User: The target is YqgQ from Schleiferilactobacillus: MPGDIKLRNLYDVQQLLEKFGILVHLGKRLWDIELMTIELEHVYTAGLLDAKIYVKARAVLRRERENELRQQPKNHESSEQQHGR

The starting binder is a nanobody, numbered sequentially along its chain: QVQLVESGGGLVQAGGSLRLSCGASGTIGTILVMGWYRQASGKQRELVASIFSTGRIGYADSVKGRFTISRDNAKNTVYLQMNSLKPEDTAVYYCKAVIRRRGGTADYWGQGTQVTVSS

The two are predicted to dock like this:
């Protein structure tokens, strides 16, 4: 896998995880992101994933999570604190 | 290899409460998430609530504040406490588990339990 691996969005991370037999389809984007984050760390700590690829994939998942949370209606989830990342 | 058994469904008046249980048995690996889905007649199955191995919990907007998911890890059992029930909560409720196994992940489903909320 030379340096042309695309890790731009949630779909690309899904495809990465499928290489390890990990299929994530919980039925809601935010919840899929949560499970994918758990499994990505597992694959990395098991020594199956290059550190540069792991960091890129994790950054995509973090960004996609923030985007999903930003789209939630705000009238029932006021002011959960931000960690400032 | 893993079997999920739901219980606790039934008929209840609007405003009432029910508690669903889902026990997992068999050759259980690492449970990554357990949750509840429901399917009303003529509709698609929808996610209701999930509890992840990290302890994080998620709810569908339609049940938030009324339903509570909890877990007893010693018994591999998840519960759904359903309060302030409405006729639109009428559905078959299914338990789901996503389990890490050799070669990837696997999904398991229970057979479902009927919840009927009368007005």
């Amino acid at each position: 896998m030379p340096g042309d691996i695309k890790l731009r969005n949630l779909y690309d991370v899904q495809q990465l995880l499928e290489k390890f037999g990990i299929l994530v389809h919980l039925g809601k984007r935010l919840w899929d992101i949560e499970l994918m984050t758990i499994e990505l760390e597992h694959v990395y700590t098991a020594g199956l994933l290059d550190a540069k690829i792991y960091v890129k994939a994790r950054a995509v998942l973090r960004r996609e999570r923030e985007n999903e949370l930003r789209q939630q209606p705000k009238n029932h989830e006021s002011s959960e604190q931000q960690h400032g990342r | 290899q893993v079997q999920l058994v739901e219980s606790g469904g039934g008929l209840v008046q609007a405003g009432g409460s029910l508690r669903l249980s889902c026990g997992a048995s068999g050759t259980i690996g690492t449970i990554l998430v357990m949750g509840w889905y429901r399917q009303a007649s003529g509709k698609q199955r929808e996610l209701v609530a999930s509890i992840f191995s990290t302890g994080r919990i998620g709810y569908a907007d339609s049940v938030k504040g009324r339903f509570t998911i909890s877990r007893d890890n010693a018994k591999n059992t998840v519960y759904l406490q359903m309060n302030s029930l409405k006729p639109e909560d009428t559905a078959v409720y299914y338990c789901k588990a996503v389990i890490r196994r050799r070669g990837g992940t696997a999904d398991y489903w229970g057979q479902g339990t009927q919840v009927t909320v009368s007005s």

Advisor: Every structure here, and every verdict that binding rises, falls or holds, is computed rather than measured.

User: If the first trial made Phe52Val, Gly103Asp and Gly104Leu in the binder, would binding suffer?

Advisor: Yes, predicted binding suffers greatly. Phe52, in CDR2, lies against target Leu26, Trp31, Glu34, Leu35 and Ile38, while both CDR3 glycines graze target Phe20 and Gly21. The variant has no reliable placement. Valine may underfill that largely hydrophobic patch, though losing the flexible glycines could also matter.

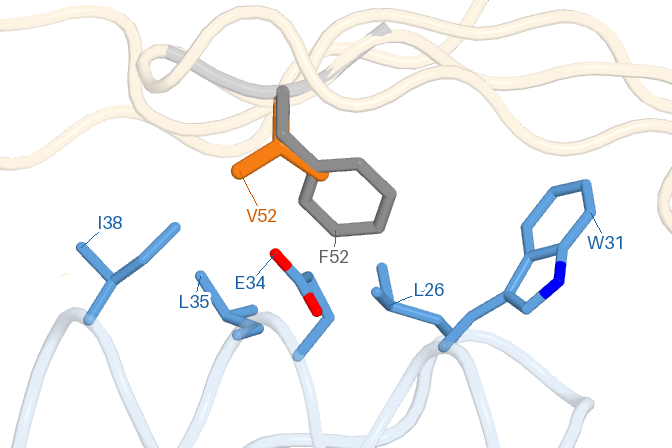
Phe52Val overlaid on the earlier pose near target Leu26, Trp31 and Ile38, with the old side chain gray, the new orange and target residues blue. In every panel, a dashed line is a polar contact in that particular model; the description keeps to bonds found in a majority of the models.

User: Can Ser53Ile, Arg102Glu and Thr105Asn be regarded as beneficial?

Advisor: Yes, the predicted benefit is large, making this the best design so far. In CDR2, Ile53 rests against target Ile38, which serine only brushed. In CDR3, Asn105 keeps threonine's hydrogen bonds to the backbone of target Gly21 and Leu23 and its packing against Ile22, and adds a hydrogen bond to target Glu39. Binder position 102 makes no lasting contact either way. The added packing and hydrogen bond plausibly help, but no replacement is isolated.

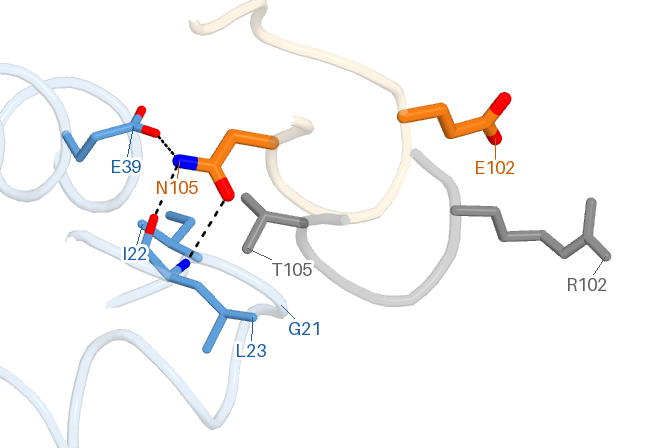
Thr105Asn and Arg102Glu, with target Gly21, Ile22, Leu23 and Glu39.

User: Does Arg100Pro make the association less stable?

Advisor: Yes, the modelled association is far less stable. Arg100, in CDR3, forms a salt bridge with target Glu39 and leans on His42. With proline, no convincing complex emerges, perhaps because it removes the positive charge and constrains the loop.

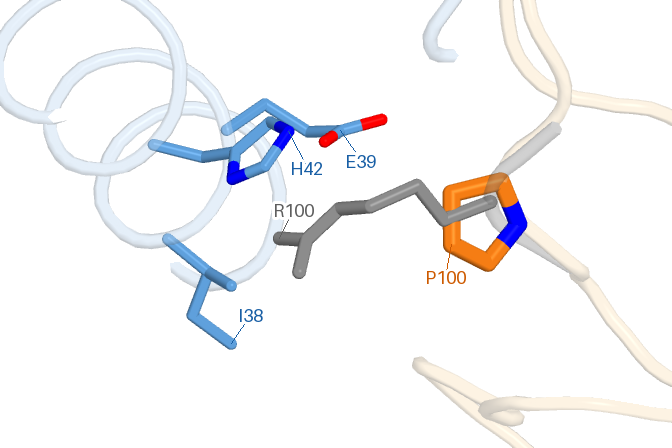
Arg100Pro overlaid on the earlier pose, with target Ile38, Glu39 and His42.

User: Where does the variant with Thr54Ser, Ile57Thr and Asn105Leu land relative to the best design so far?

Advisor: Far below it in the predictions. In CDR2, Thr54 contacts target Ile38 and Ile57 skims the target's tail. The variant cannot be placed with confidence. Serine lacks threonine's methyl group, and leucine cannot make the side-chain hydrogen bonds of Asn105, so either loss may contribute.

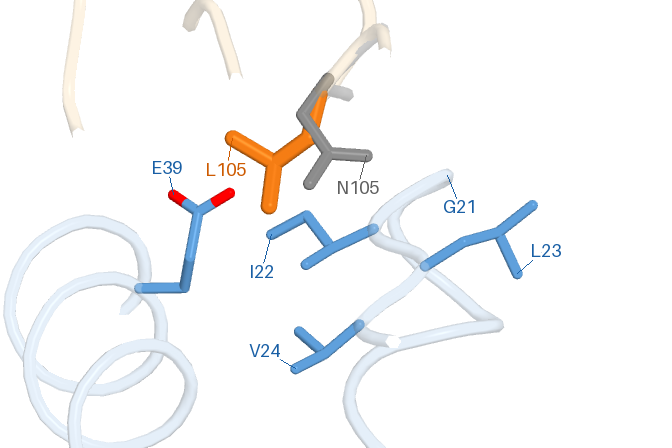
Asn105Leu overlaid on the earlier pose, with target Gly21 to Val24 and Glu39.

User: Tell me plainly whether Val98Ile, Gly103Trp and Asn105Val help or harm binding.

Advisor: They harm predicted binding severely. Binder Val98 lightly touches target Leu26 and Leu35, and Gly103 sits by target Phe20. These CDR3 replacements add bulk at both places and remove the Asn105 amide, any of which might explain why no clear binding mode remains.

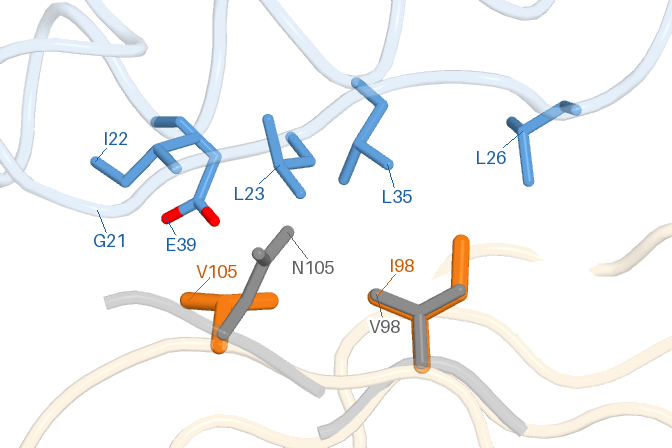
Asn105Val and Val98Ile overlaid on the earlier pose, with target Leu23, Leu26, Leu35 and Glu39.

User: If Gly58Leu, Gly103Asn and Asn105Val were made, would binding suffer?

Advisor: Yes, it is expected to suffer badly. Gly58, in CDR2, just reaches target Trp31, so leucine might crowd that ring, and valine again removes the polar side chain at binder position 105. Without a dependable bound structure, the cause stays open.

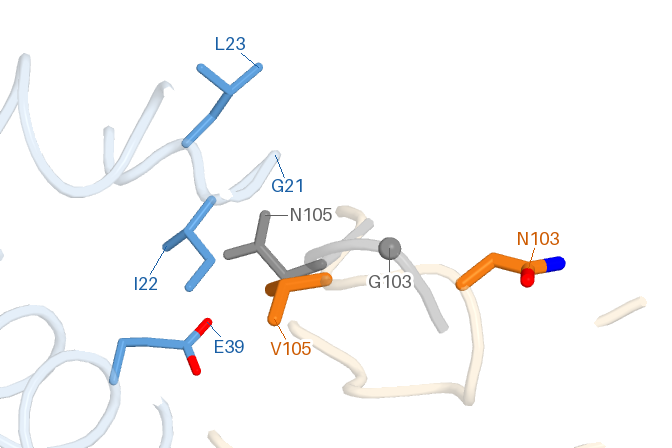
Asn105Val and Gly103Asn overlaid on the earlier pose, with target Gly21, Leu23 and Glu39.

User: Can Ser50Thr, Phe52Leu and Asn105Leu be considered beneficial?

Advisor: No, they are predicted to be highly detrimental. Ser50, in CDR2, hydrogen-bonds to target Trp31, which the binder's Phe52 also touches, while Asn105 holds the target loop around Ile22. All three contact residues change together, and the variant's position is unresolved, so blame cannot be divided.

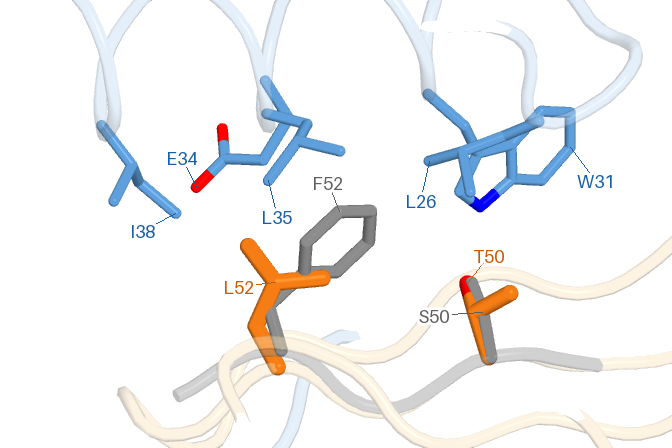
Phe52Leu and Ser50Thr overlaid on the earlier pose, with target Leu26, Trp31 and Leu35.

User: Do Ile51Asn, Gly55Thr and Ile57Ser destabilize the association?

Advisor: No, computed stability is about the same, and they are not carried forward. CDR2 positions 51 and 55 have no persistent target contact before or after. Binder Ser57 grazes target Trp31 and Ser79, where isoleucine grazed Ser79 to Gln81. Such marginal involvement probably explains the tolerance.

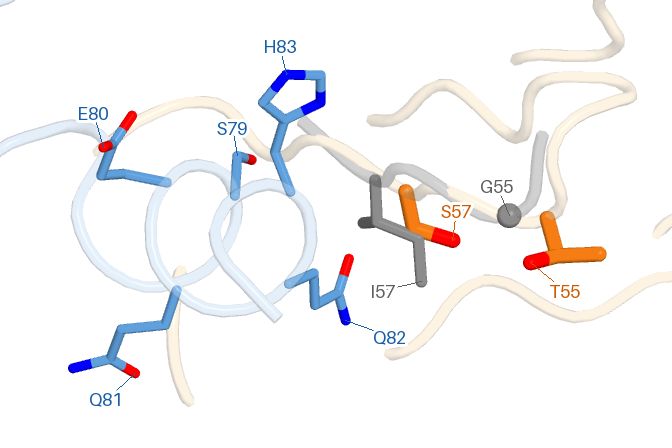
Ile57Ser and Gly55Thr, with target Ser79 to His83.

User: Where does Asn105Ser land against the best design so far?

Advisor: Far below it in predicted binding. The variant has no trustworthy placement. Serine is polar but may be too short to link target Leu23 and Glu39 as asparagine does. The starting threonine docked without the Glu39 bond, however, so reduced packing against target Ile22 may matter too.

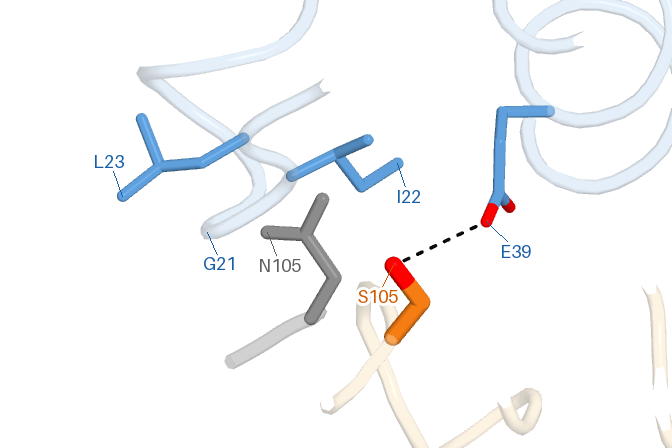
Asn105Ser, with target Gly21, Ile22, Leu23 and Glu39.

User: Plainly, does Arg56His help or harm?

Advisor: It harms predicted binding. Arg56, in CDR2, forms a salt bridge with target Glu34, despite lying near the target's positive Arg65. Histidine still packs against Glu34 and avoids that repulsion, but offers a hydrogen bond in place of the bridge. The charge pair seems worth more than the relief.

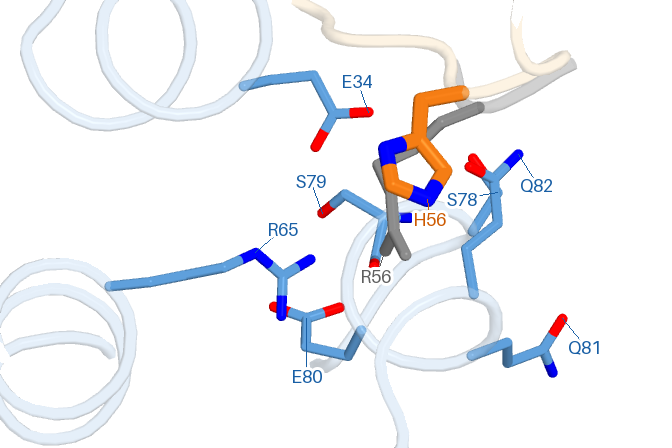
Arg56His, with target Glu34, Arg65 and Ser78 to Gln82.

User: If Ser50Asp were made, would binding suffer?

Advisor: Yes, modelled binding drops sharply. The small serine hydroxyl hydrogen-bonds to target Trp31, whereas the aspartate variant finds no settled arrangement. Burying a negative charge beside that hydrophobic ring is probably costly.

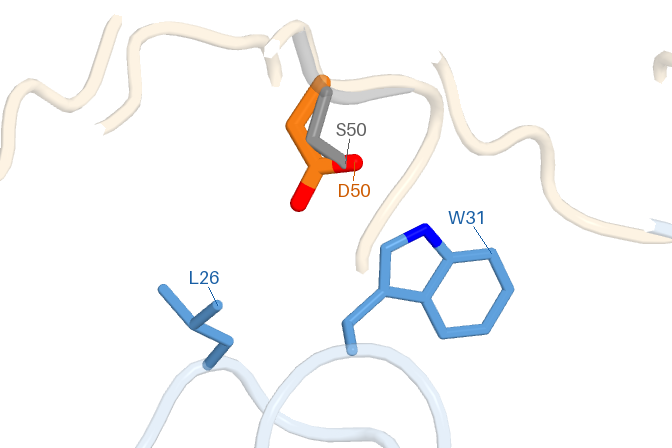
Ser50Asp overlaid on the earlier pose, with target Leu26 and Trp31.

User: Can Asn105Ile be regarded as beneficial for engaging the target?

Advisor: No, it is computed to be very detrimental. No credible complex remains. Isoleucine's branched hydrocarbon side chain cannot hydrogen-bond to target Glu39 or the Leu23 backbone, which suggests that hydrophobicity cannot substitute for asparagine's polar contacts.

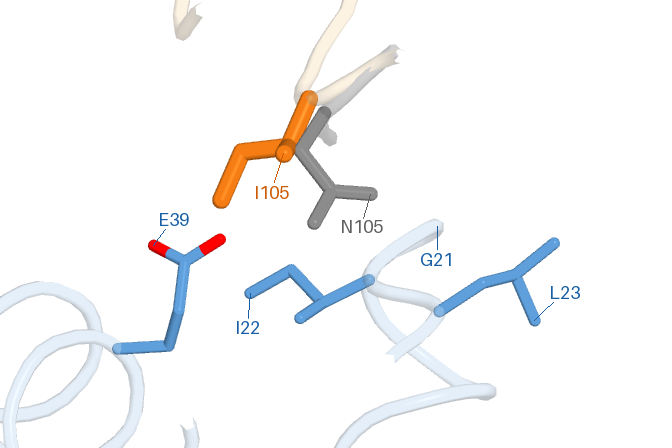
Asn105Ile overlaid on the earlier pose, with target Gly21, Ile22, Leu23 and Glu39.

User: Do Phe52Trp, Gly55Asp and Arg100His make the association less stable?

Advisor: Yes, much less stable in the prediction. The new contacts cannot be read reliably. Tryptophan may be too large for the Phe52 site by target Trp31, and mostly neutral histidine is a poor salt-bridge partner for target Glu39. Binder Gly55 had no regular contact to lose.

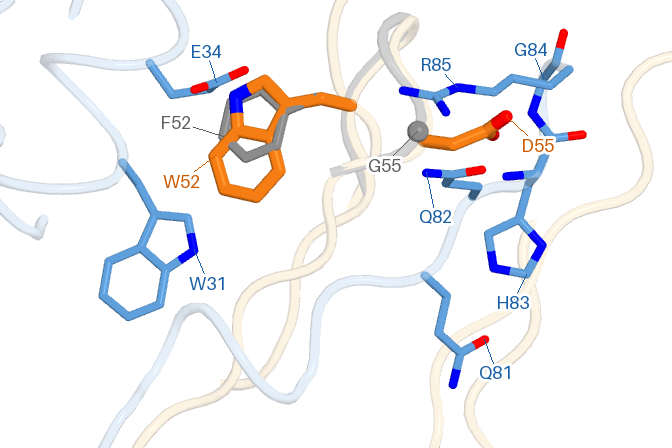
Phe52Trp and Gly55Asp overlaid on the earlier pose, with target Trp31, Glu34 and Gln81 to Arg85.

User: Where does the trial of Val33Met, Phe52Val and Arg100Asp land?

Advisor: Below the best design so far, with a different predicted orientation. In CDR1, Met33 meets target Ile38, whereas valine met Leu26. Binder Val52 keeps only Leu35 and Ile38 of the former target patch. Binder Asp100 leaves target Glu39 and His42 for a salt bridge with Lys28, plus a hydrogen bond and packing with Trp31. These new contacts apparently fail to repay the losses.

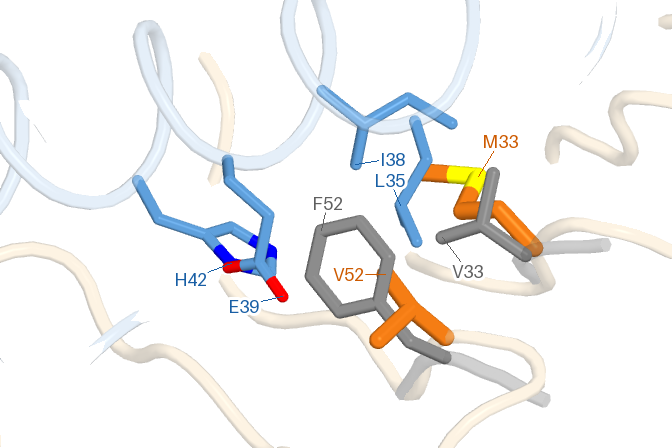
Phe52Val and Val33Met, with the old binder overlaid on the new pose by target Leu35, Ile38, Glu39 and His42.

User: Tell me plainly whether Phe52Met helps or harms.

Advisor: It does great harm to predicted binding. Methionine retains target Trp31 and Glu34 but loses Leu26, Leu35 and Ile38, and the binder's framework Tyr37 also stops packing against target Leu26. This lone replacement suggests that a flexible chain cannot cover the patch as the broad, flat ring does.

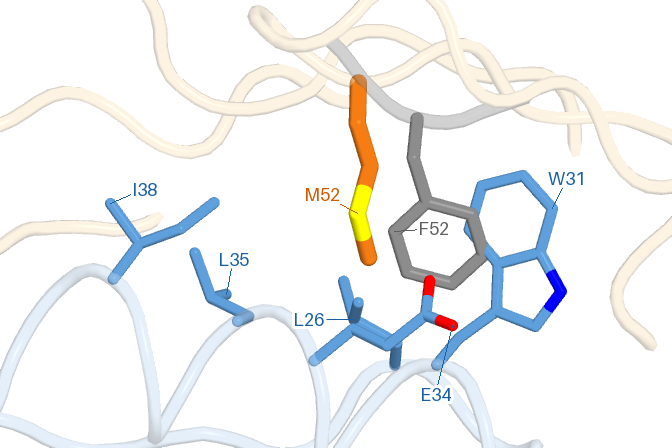
Phe52Met, with target Leu26, Trp31, Glu34, Leu35 and Ile38.

User: If Phe52Gly, Arg100Ser and Gly104Arg were made, would binding suffer?

Advisor: Yes, the expected loss is large. The binder gives up its central ring and its charge partner for target Glu39, and gains a long side chain where glycine brushed target Phe20 to Ile22. Any of these could explain why its docking becomes uncertain.

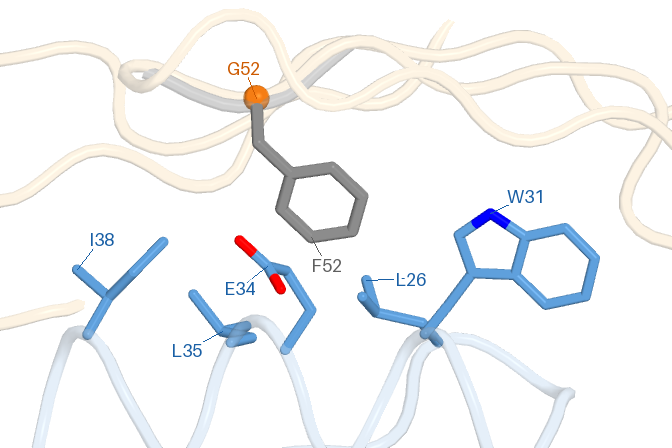
Phe52Gly overlaid on the earlier pose, with target Leu26, Trp31, Leu35 and Ile38.

User: Can Asp107Thr be counted as beneficial?

Advisor: Yes, it improves predicted binding and gives the new best design so far. Neither residue at this CDR3 position touches the target consistently, so their contacts do not explain the gain. Removing a negative charge might act indirectly on loop shape.

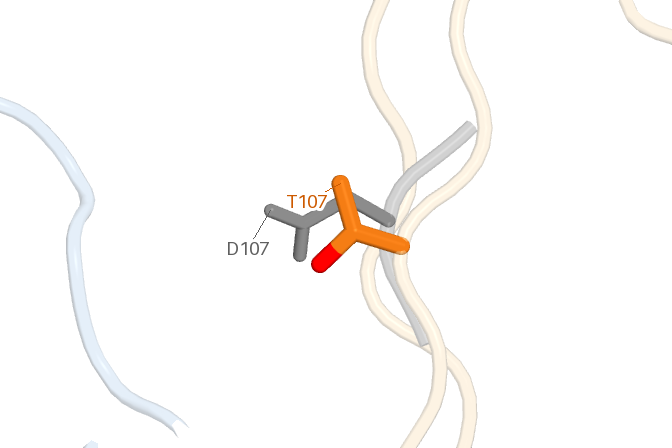
Asp107Thr, with no target residue close enough to draw.

User: Do Arg56Pro, Ile57Val and Gly104Ala make the association less stable?

Advisor: Yes, computed stability falls steeply. In the best design so far, Arg56 pairs with target Glu34, Ile57 has no sustained contact, and Gly104 shares a backbone hydrogen bond with target Phe20. The variant lacks a well-defined placement. Proline cannot form the salt bridge, and alanine may disfavor the backbone shape that glycine allows.

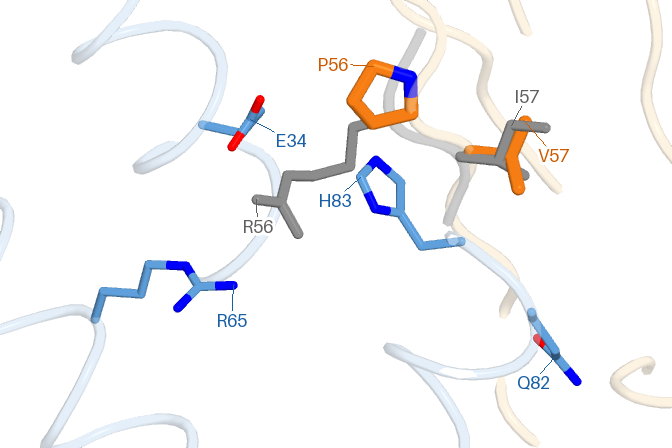
Arg56Pro and Ile57Val overlaid on the earlier pose, with target Glu34, Arg65, Gln82 and His83.

User: Which design is best overall?

Advisor: The one carrying Ser53Ile, Arg102Glu, Thr105Asn and Asp107Thr, which has a confidently modelled interface and is predicted to bind far better than the start: QVQLVESGGGLVQAGGSLRLSCGASGTIGTILVMGWYRQASGKQRELVASIFITGRIGYADSVKGRFTISRDNAKNTVYLQMNSLKPEDTAVYYCKAVIRREGGNATYWGQGTQVTVSS

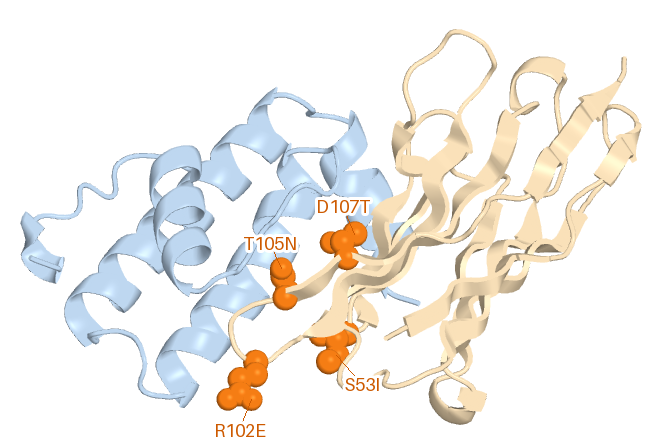
The whole final complex, with the target pale blue, the binder pale orange and side chains changed from the start as orange spheres.

User: What does this target want from a binder?

Advisor: The predictions favor close hydrophobic cover of the target's helical face from Trp31 to Ile38. Binder Phe52 is central, supported by Leu32, Val33, Leu47, Ile53 and Thr54, with a small, neutral Ser50 beside target Trp31. They also favor arginines at binder positions 56 and 100, opposite target Glu34 and Glu39.

The target backbone from Phe20 to Leu26 takes hydrogen bonds from binder Tyr37, Lys96, Gly104 and Asn105, whose amide also reaches target Glu39. Threonine is favored over aspartate at binder position 107, for unclear reasons.

Single replacements in the binder argue against aspartate at 50, methionine at 52, histidine at 56, proline at 100, and serine or isoleucine at 105. Other residues tried at 52 and 105, and larger ones at Gly103 and Gly104, also fare poorly, but appear only in combinations, so those warnings are less certain.